# Side-chain substitutions in a nanobody against an AraC-like protein

A surface rich in charged groups poses a problem for a binder: each group that it covers gives up water and needs a suitable partner in return. This site on an AraC-like ligand binding domain protein from Lactobacillus mixes acidic, basic and nonpolar residues across helices, loops and the N-terminal tail.

Target sequence: MLVDYPAGKRRQGGQADDYLITAISFLEDNFTDPACTISELCQQLGLSRSYIYNLFRNKTERSPQQFLTQLRMDQAKELLASSDLTVQAIAHSVGYNDSFTFSKAFKRYQGLSPKSWRQIKNDGN

Starting nanobody sequence: EVQLVESGGGLVQPGGSLRLSCAASGFTFKPQHYIGWVRRAPGKGEELVARIFLLNGSTSYADSVKGRFTISADISKNTAYLQMNSLRVEDTAVYYCAKLIRRQASGEYFADHWGQGTLVTVSS

Structure prediction before any mutation:
Amino acid sequence: MLVDYPAGKRRQGGQADDYLITAISFLEDNFTDPACTISELCQQLGLSRSYIYNLFRNKTERSPQQFLTQLRMDQAKELLASSDLTVQAIAHSVGYNDSFTFSKAFKRYQGLSPKSWRQIKNDGN
Amino acid sequence: EVQLVESGGGLVQPGGSLRLSCAASGFTFKPQHYIGWVRRAPGKGEELVARIFLLNGSTSYADSVKGRFTISADISKNTAYLQMNSLRVEDTAVYYCAKLIRRQASGEYFADHWGQGTLVTVSS
Repeated sequence: MLVDYPAGKRRQGGQADDYLITAISFLEDNFTDPACTISELCQQLGLSRSYIYNLFRNKTERSPQQFLTQLRMDQAKELLASSDLTVQAIAHSVGYNDSFTFSKAFKRYQGLSPKSWRQIKNDGN
Repeated sequence: EVQLVESGGGLVQPGGSLRLSCAASGFTFKPQHYIGWVRRAPGKGEELVARIFLLNGSTSYADSVKGRFTISADISKNTAYLQMNSLRVEDTAVYYCAKLIRRQASGEYFADHWGQGTLVTVSS
């Protein structure tokens, strides 16, 4: 396991680490809003897309878009497994404007449609 | 300001128990967060001893502490815990609570927030 720094020393990683922490917090706080995009992140921080991309790739081994997608899909997986919410309601709750776009992204991410994922979790539980 | 504050450390004899607490302030624990306990022993690097994914409660432990340590969290209280049983001299370290980010390819973690640490000393 890799751990970068203890408390009180996070600033020794410099400004890049501070920007990454702020960027992650922004995505974690806003991913359920469809207006939360990587363009909006870059605008809010005053940083170029390439700079933000490199920050995320170096530390998280993901692009910033992949990071945002993971936040949305992880929550969608739990809602599909643990609730009776419709696929449309879940899509909107995790930041997608329409259920069709959500379902395609979910299948790309998880390998199964949202409906199929729910059925497997219900049948196995 | 974002803070994680550890408490509950102290001096204990081998075989004893301690319960560490980690209170978050300036941010709220959320389901998508990973929270972990990292220790640093004198002359050694950092070791992630326990981690919890708050969304589903899934946990992971270092081999050195499996069966003896239990991580838990209460999102409503913004607090994580580490129950440490059957303590050994080798468990002597400063213990830090950390908010963790998982690296996708390696499956390793880095901390984006750390506490100040709480000292655990296991000595006869």

Numbering runs sequentially along each chain, without an antibody scheme. At the start, the binder's CDR1 and CDR2 loops face acidic stretches of the target's helices, CDR3 follows target residues K59 to R62, and the framework meets the tail. All structures and changes in binding here are predictions, and none is a measurement.

## Step 1: A111F

A111F, in CDR3, is predicted to be very harmful relative to the start. The alanine only grazes target Y5, and the variant cannot be placed reliably on the target. The phenyl ring may be too bulky, but there are no dependable contacts to confirm this.

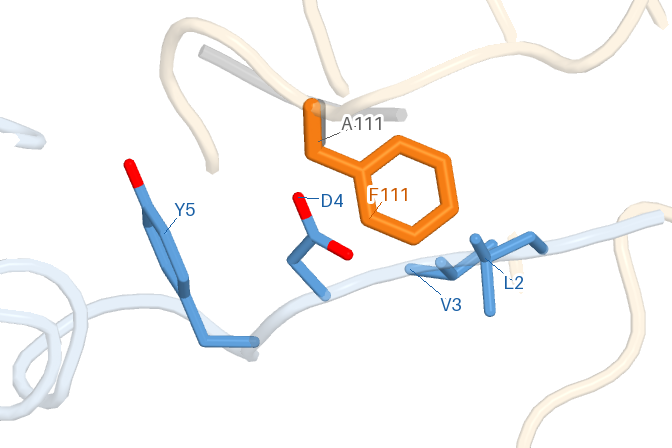
A111F, laid onto the earlier pose beside target L2 to Y5, with the old side chain gray, the new one orange and target residues blue. Only one of the repeated predictions is pictured each time, with dashes for its possible hydrogen bonds; only those that persist from model to model count as bonds in the text.

## Step 2: H33N

The calculation disfavors H33N in CDR1. Histidine hydrogen-bonds to target E28, and the shorter asparagine may fail to reach that carboxylate, although the variant's position is too uncertain to tell.

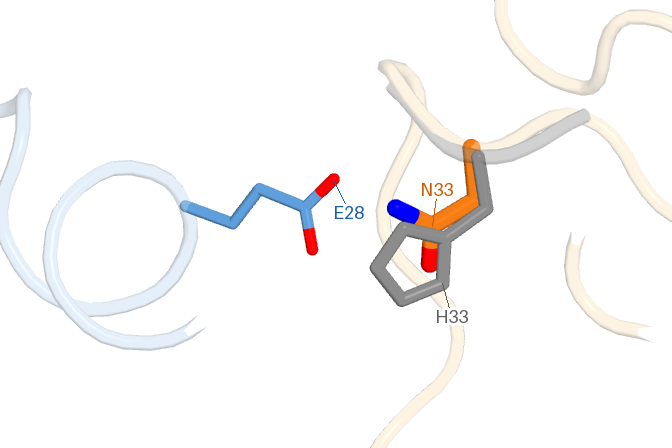
H33N beside target E28.

## Step 3: D112A

D112A, in CDR3, is computed to be favorable and gives the best design so far. Both side chains rest against target I21, and a methyl group probably suits this nonpolar neighbor better than a carboxylate that must shed water. The gain comes even though binder F110 loses contact with target T60.

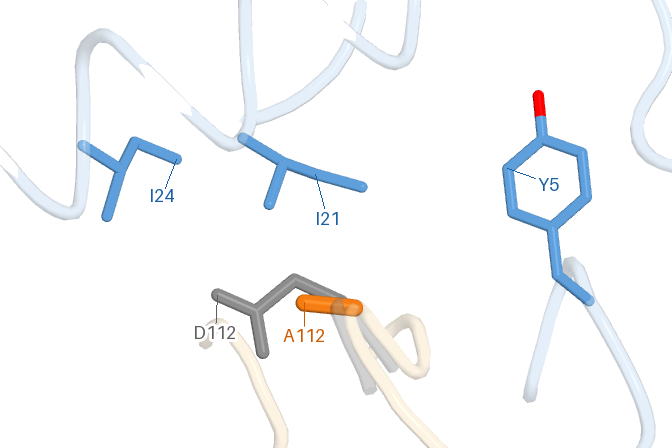
D112A with target Y5, I21 and I24.

## Step 4: F110Y

Added to D112A, the CDR3 substitution F110Y is predicted to be harmful. Phenylalanine lies against target D4 and K59, whereas tyrosine meets target Y5, L20, I21 and K59. Bringing a hydroxyl toward nonpolar residues without a hydrogen-bond partner may be the cost.

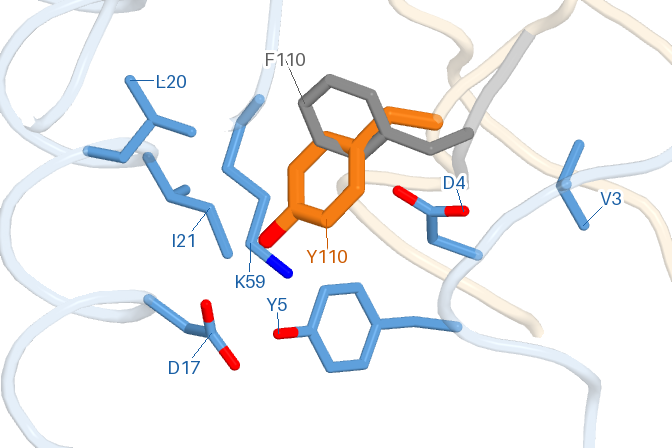
F110Y among target D4, Y5, L20, I21 and K59.

## Step 5: R103I

R103I, in CDR3, is disfavored by the calculation. Arginine forms a salt bridge with target D4 while sitting near the like charge of target K59. Isoleucine instead touches target T60 and E61, and binder A105 loses its packing against E61. The lost attraction apparently outweighs any relief from repulsion.

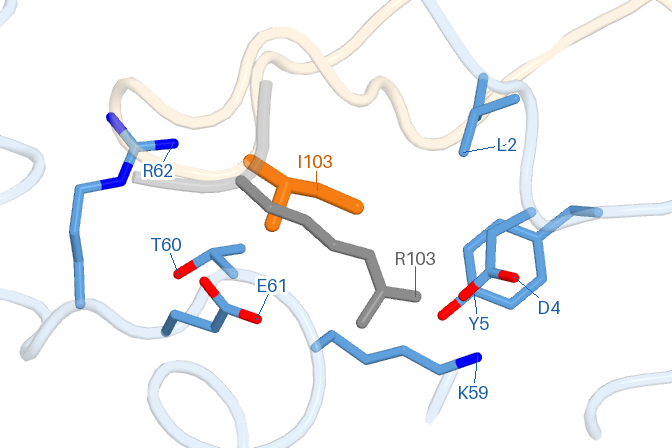
R103I with target D4, K59, T60 and E61.

## Step 6: Y109W

Enlarging a CDR3 ring with Y109W is computed to be strongly unfavorable. Tyrosine lies against target M1, and its backbone hydrogen-bonds to that of target L2. Tryptophan only brushes those residues, and binder E108 also loses contact with L2. The larger ring seems to disturb the pairing with the tail.

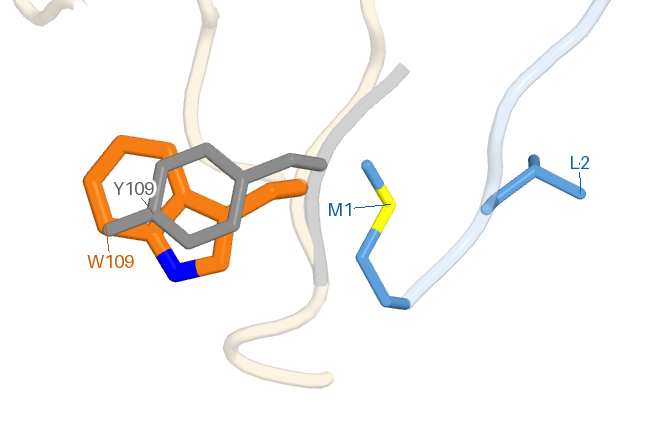
Y109W beside target M1 and L2.

## Step 7: A105N

A105N, in CDR3, is predicted to be helpful and joins D112A in the best design so far. Alanine and asparagine both rest against target E61 and hydrogen-bond to it through their backbone. These unchanged contacts do not explain the gain.

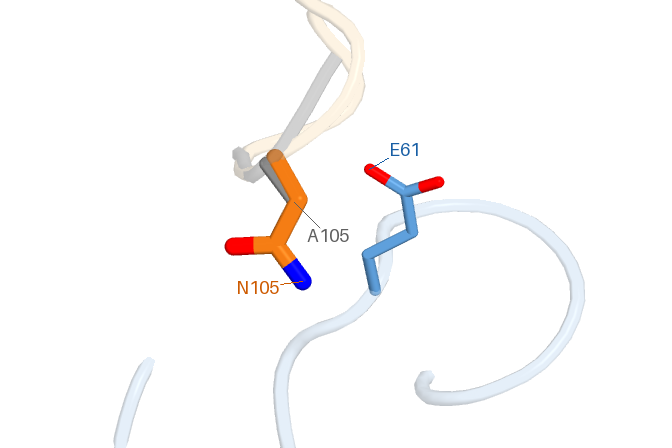
A105N beside target E61.

## Step 8: R102L

The CDR3 substitution R102L is predicted to be harmless but offers no gain, so arginine stays. The backbone hydrogen bond to target R62 survives, which may explain the tolerance, although binder R103 and Q104 no longer pack against target E61.

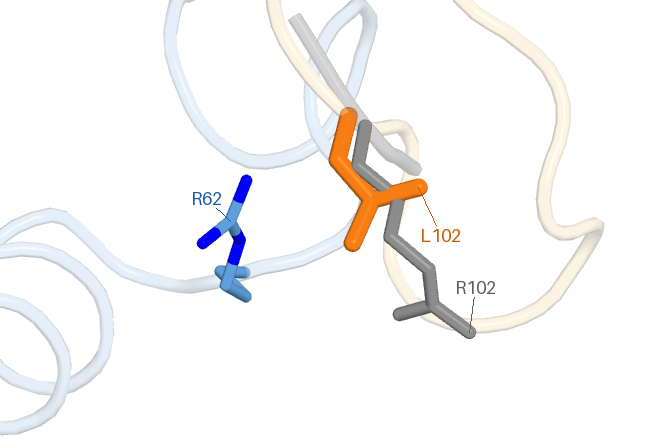
R102L beside target R62.

## Step 9: Y109M

The calculation disfavors Y109M in CDR3. The backbone pairing with target L2 disappears, methionine scarcely reaches the tail, and binder S106 loses a hydrogen bond to target E61. A new contact between binder Y96 and target A7 does not compensate. Together with Y109W, this suggests that tyrosine helps position its own backbone.

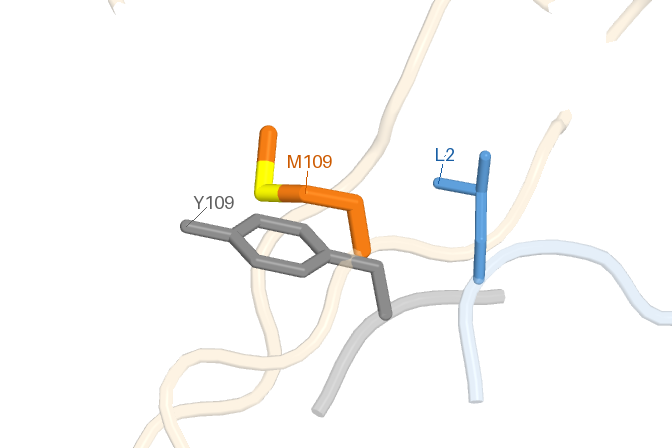
Y109M beside target L2.

## Step 10: L55G

L55G, in CDR2, is predicted to be very harmful. Leucine lies across target D74 and E78, whose methylene groups offer packing surface despite their charged ends. Glycine gives up nearly all of this contact, and binder H33 loses its hydrogen bond to target E28, so the effect appears to spread beyond CDR2.

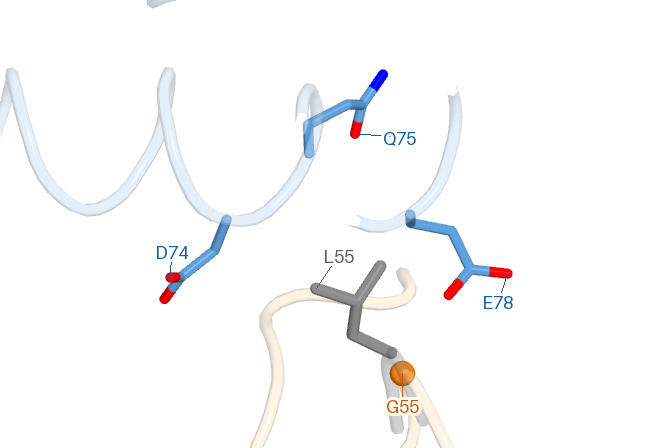
L55G with target D74, Q75 and E78.

## Step 11: F110Y

With A105N now present, F110Y is again computed to be unfavorable. Phenylalanine here contacts target K59, and tyrosine adds target D4 and L20, still without a hydrogen bond. Binder R102 also comes near the like charge of target R62. Broader contact need not mean better predicted binding.

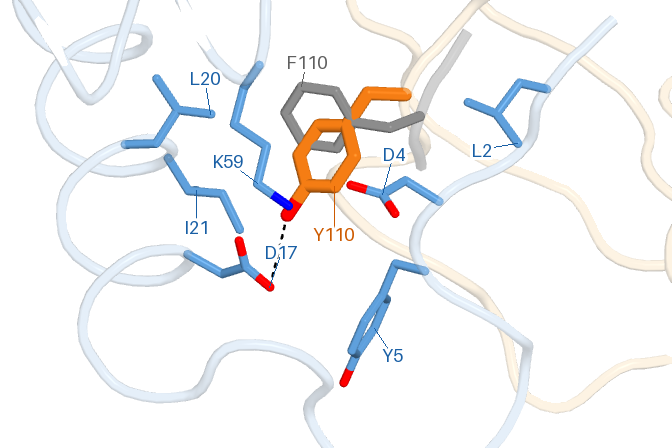
F110Y among target D4, L20 and K59.

## Step 12: L55Y

L55Y, in CDR2, is strongly disfavored by the calculation. Leucine's packing against target D74 and E78 gives way to an uncertain binding arrangement. Since glycine also fares badly, a medium-sized aliphatic group may fit this position best.

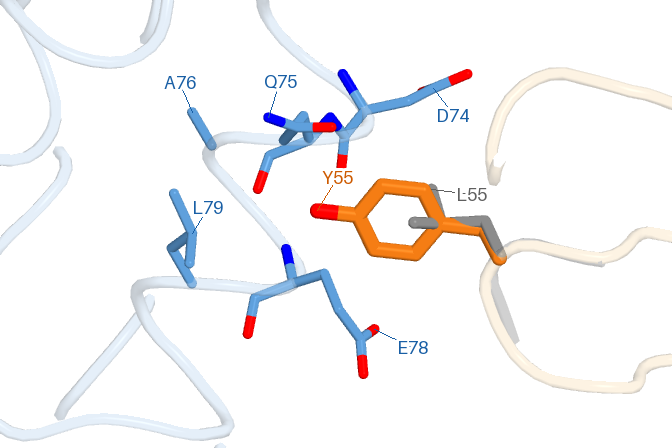
L55Y, laid onto the earlier pose, with target D74, Q75 and E78.

## Step 13: Q104F

In CDR3, Q104F is computed to be highly unfavorable. Both residues pair backbones with target T60 and touch target R62. Phenylalanine trades packing against target E61 for a backbone hydrogen bond to it, while binder R102 loses its bond to R62. The rigid ring may fit this polar loop less well than flexible glutamine.

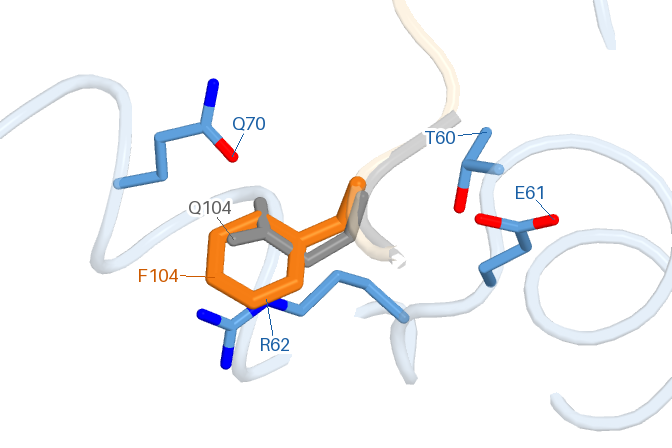
Q104F with target T60, E61, R62 and Q70.

## Step 14: F53Y

F53Y, in CDR2, is favored by the calculation and joins D112A and A105N in the best design so far. Phenylalanine hardly reaches target D74, whereas tyrosine hydrogen-bonds to it. Binder Q32 also gains a hydrogen bond to target Q75. Unlike at binder position 110, the added hydroxyl has a partner, which probably explains the difference.

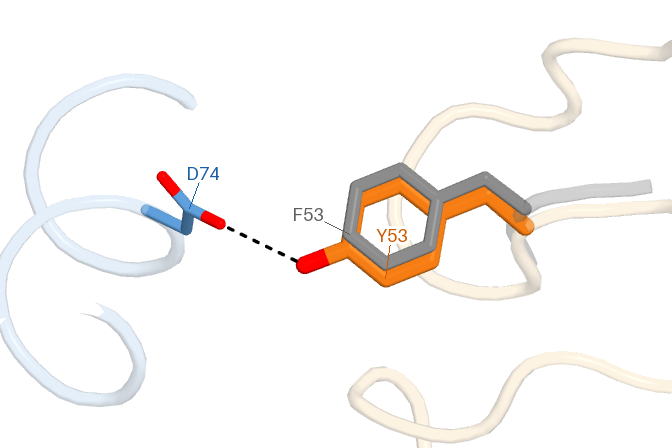
F53Y beside target D74.

## Step 15: Q104F

Alongside F53Y, Q104F is again predicted to be very harmful. The backbone bond to target T60 and contact with target R62 persist, but packing against target E61 is lost, as before. Binder Q32 shifts its hydrogen bond from target Q75 to the backbone of target E28, and binder F110 leaves target D4.

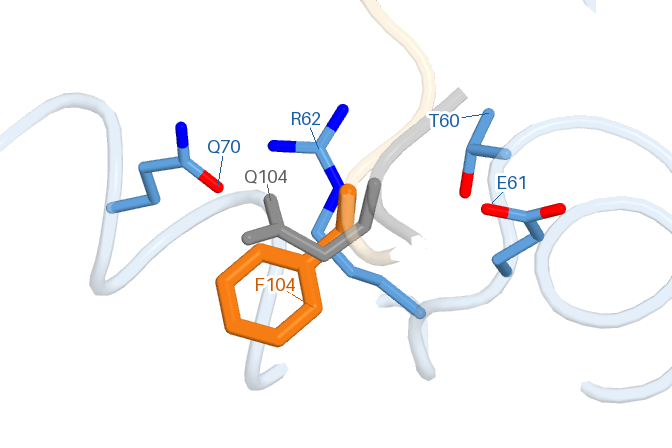
Q104F beside target T60 to R62 and Q70.

## Step 16: N105Y

The calculation strongly disfavors N105Y in CDR3. Tyrosine keeps asparagine's packing and backbone bond with target E61, so local contacts offer no explanation. Farther away, binder Q32 and F110 change as in step 15, which may reflect a wider adjustment to the bulky ring.

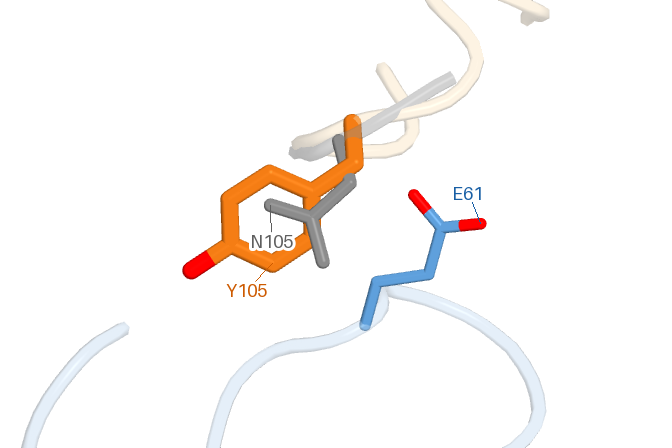
N105Y beside target E61.

## Step 17: R103K

R103K, in CDR3, is computed to be neutral and is not carried forward. In this design, arginine touches target E61 and hydrogen-bonds to the backbone of target K59 despite their like charges. Lysine packs along target K59 to E61 and forms a salt bridge with target D4. Either long, positive side chain seems to serve.

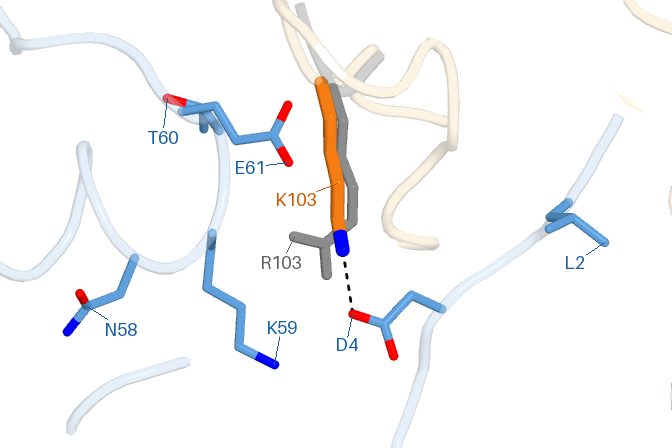
R103K with target D4, K59, T60 and E61.

## Step 18: R103L

At the same position, R103L is predicted to be very harmful. Leucine lacks arginine's hydrogen bond and only skims target K59 and T60, and the binder shifts. Binder L48 and Y109 lose their contacts with target M1 and L2, and binder Q32 exchanges target Q75 for E28. A new bond from binder W114 to the backbone of target K9 does not compensate. With isoleucine also disfavored, positive charge appears to matter here.

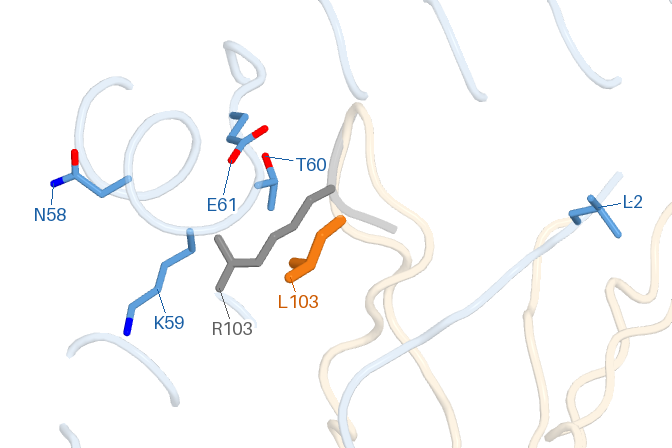
R103L with target L2, K59, T60 and E61.

## The design with F53Y, A105N and D112A

The best design overall is that of step 14. It is predicted to bind far better than the start, and its interface is modelled with confidence.

Final sequence: EVQLVESGGGLVQPGGSLRLSCAASGFTFKPQHYIGWVRRAPGKGEELVARIYLLNGSTSYADSVKGRFTISADISKNTAYLQMNSLRVEDTAVYYCAKLIRRQNSGEYFAAHWGQGTLVTVSS

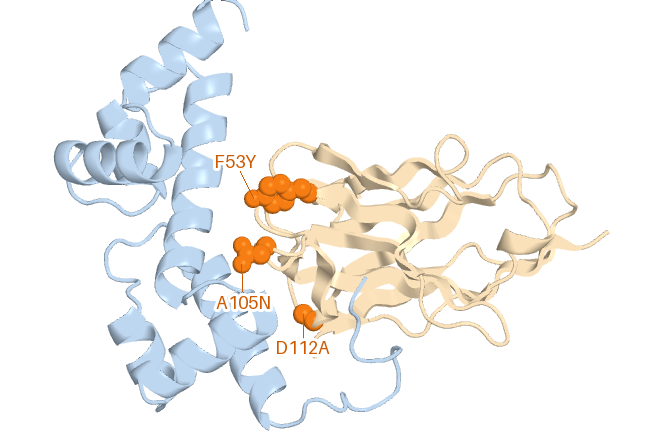
The final complex, with the target pale blue, the binder pale orange and the side chains of F53Y, A105N and D112A as orange spheres.

## What this target wants from a binder

Along the target's acidic helices, the predictions favor hydrogen-bond donors with enough reach: binder H33 for target E28, and binder Y53 for target D74. Binder K30 and K99 add salt bridges to target D29 and E28, though neither is varied here. Packing is best served by leucine at binder position 55 and by uncharged alanine at 112, against target I21.

In CDR3, binder residues 102 to 106 hold the target's T60 to R62 stretch through backbone hydrogen bonds, and binder Y109 pairs with the tail. Binder position 102 accepts arginine or leucine, but elsewhere the side chains matter: the predictions favor arginine or lysine at 103, glutamine at 104, asparagine at 105, tyrosine at 109 and phenylalanine at 110.

They disfavor aromatic rings at binder positions 55, 104, 105 and 111, shortened side chains at 33 and 55, branched nonpolar residues at 103, tryptophan or methionine at 109, and an unpartnered hydroxyl at 110.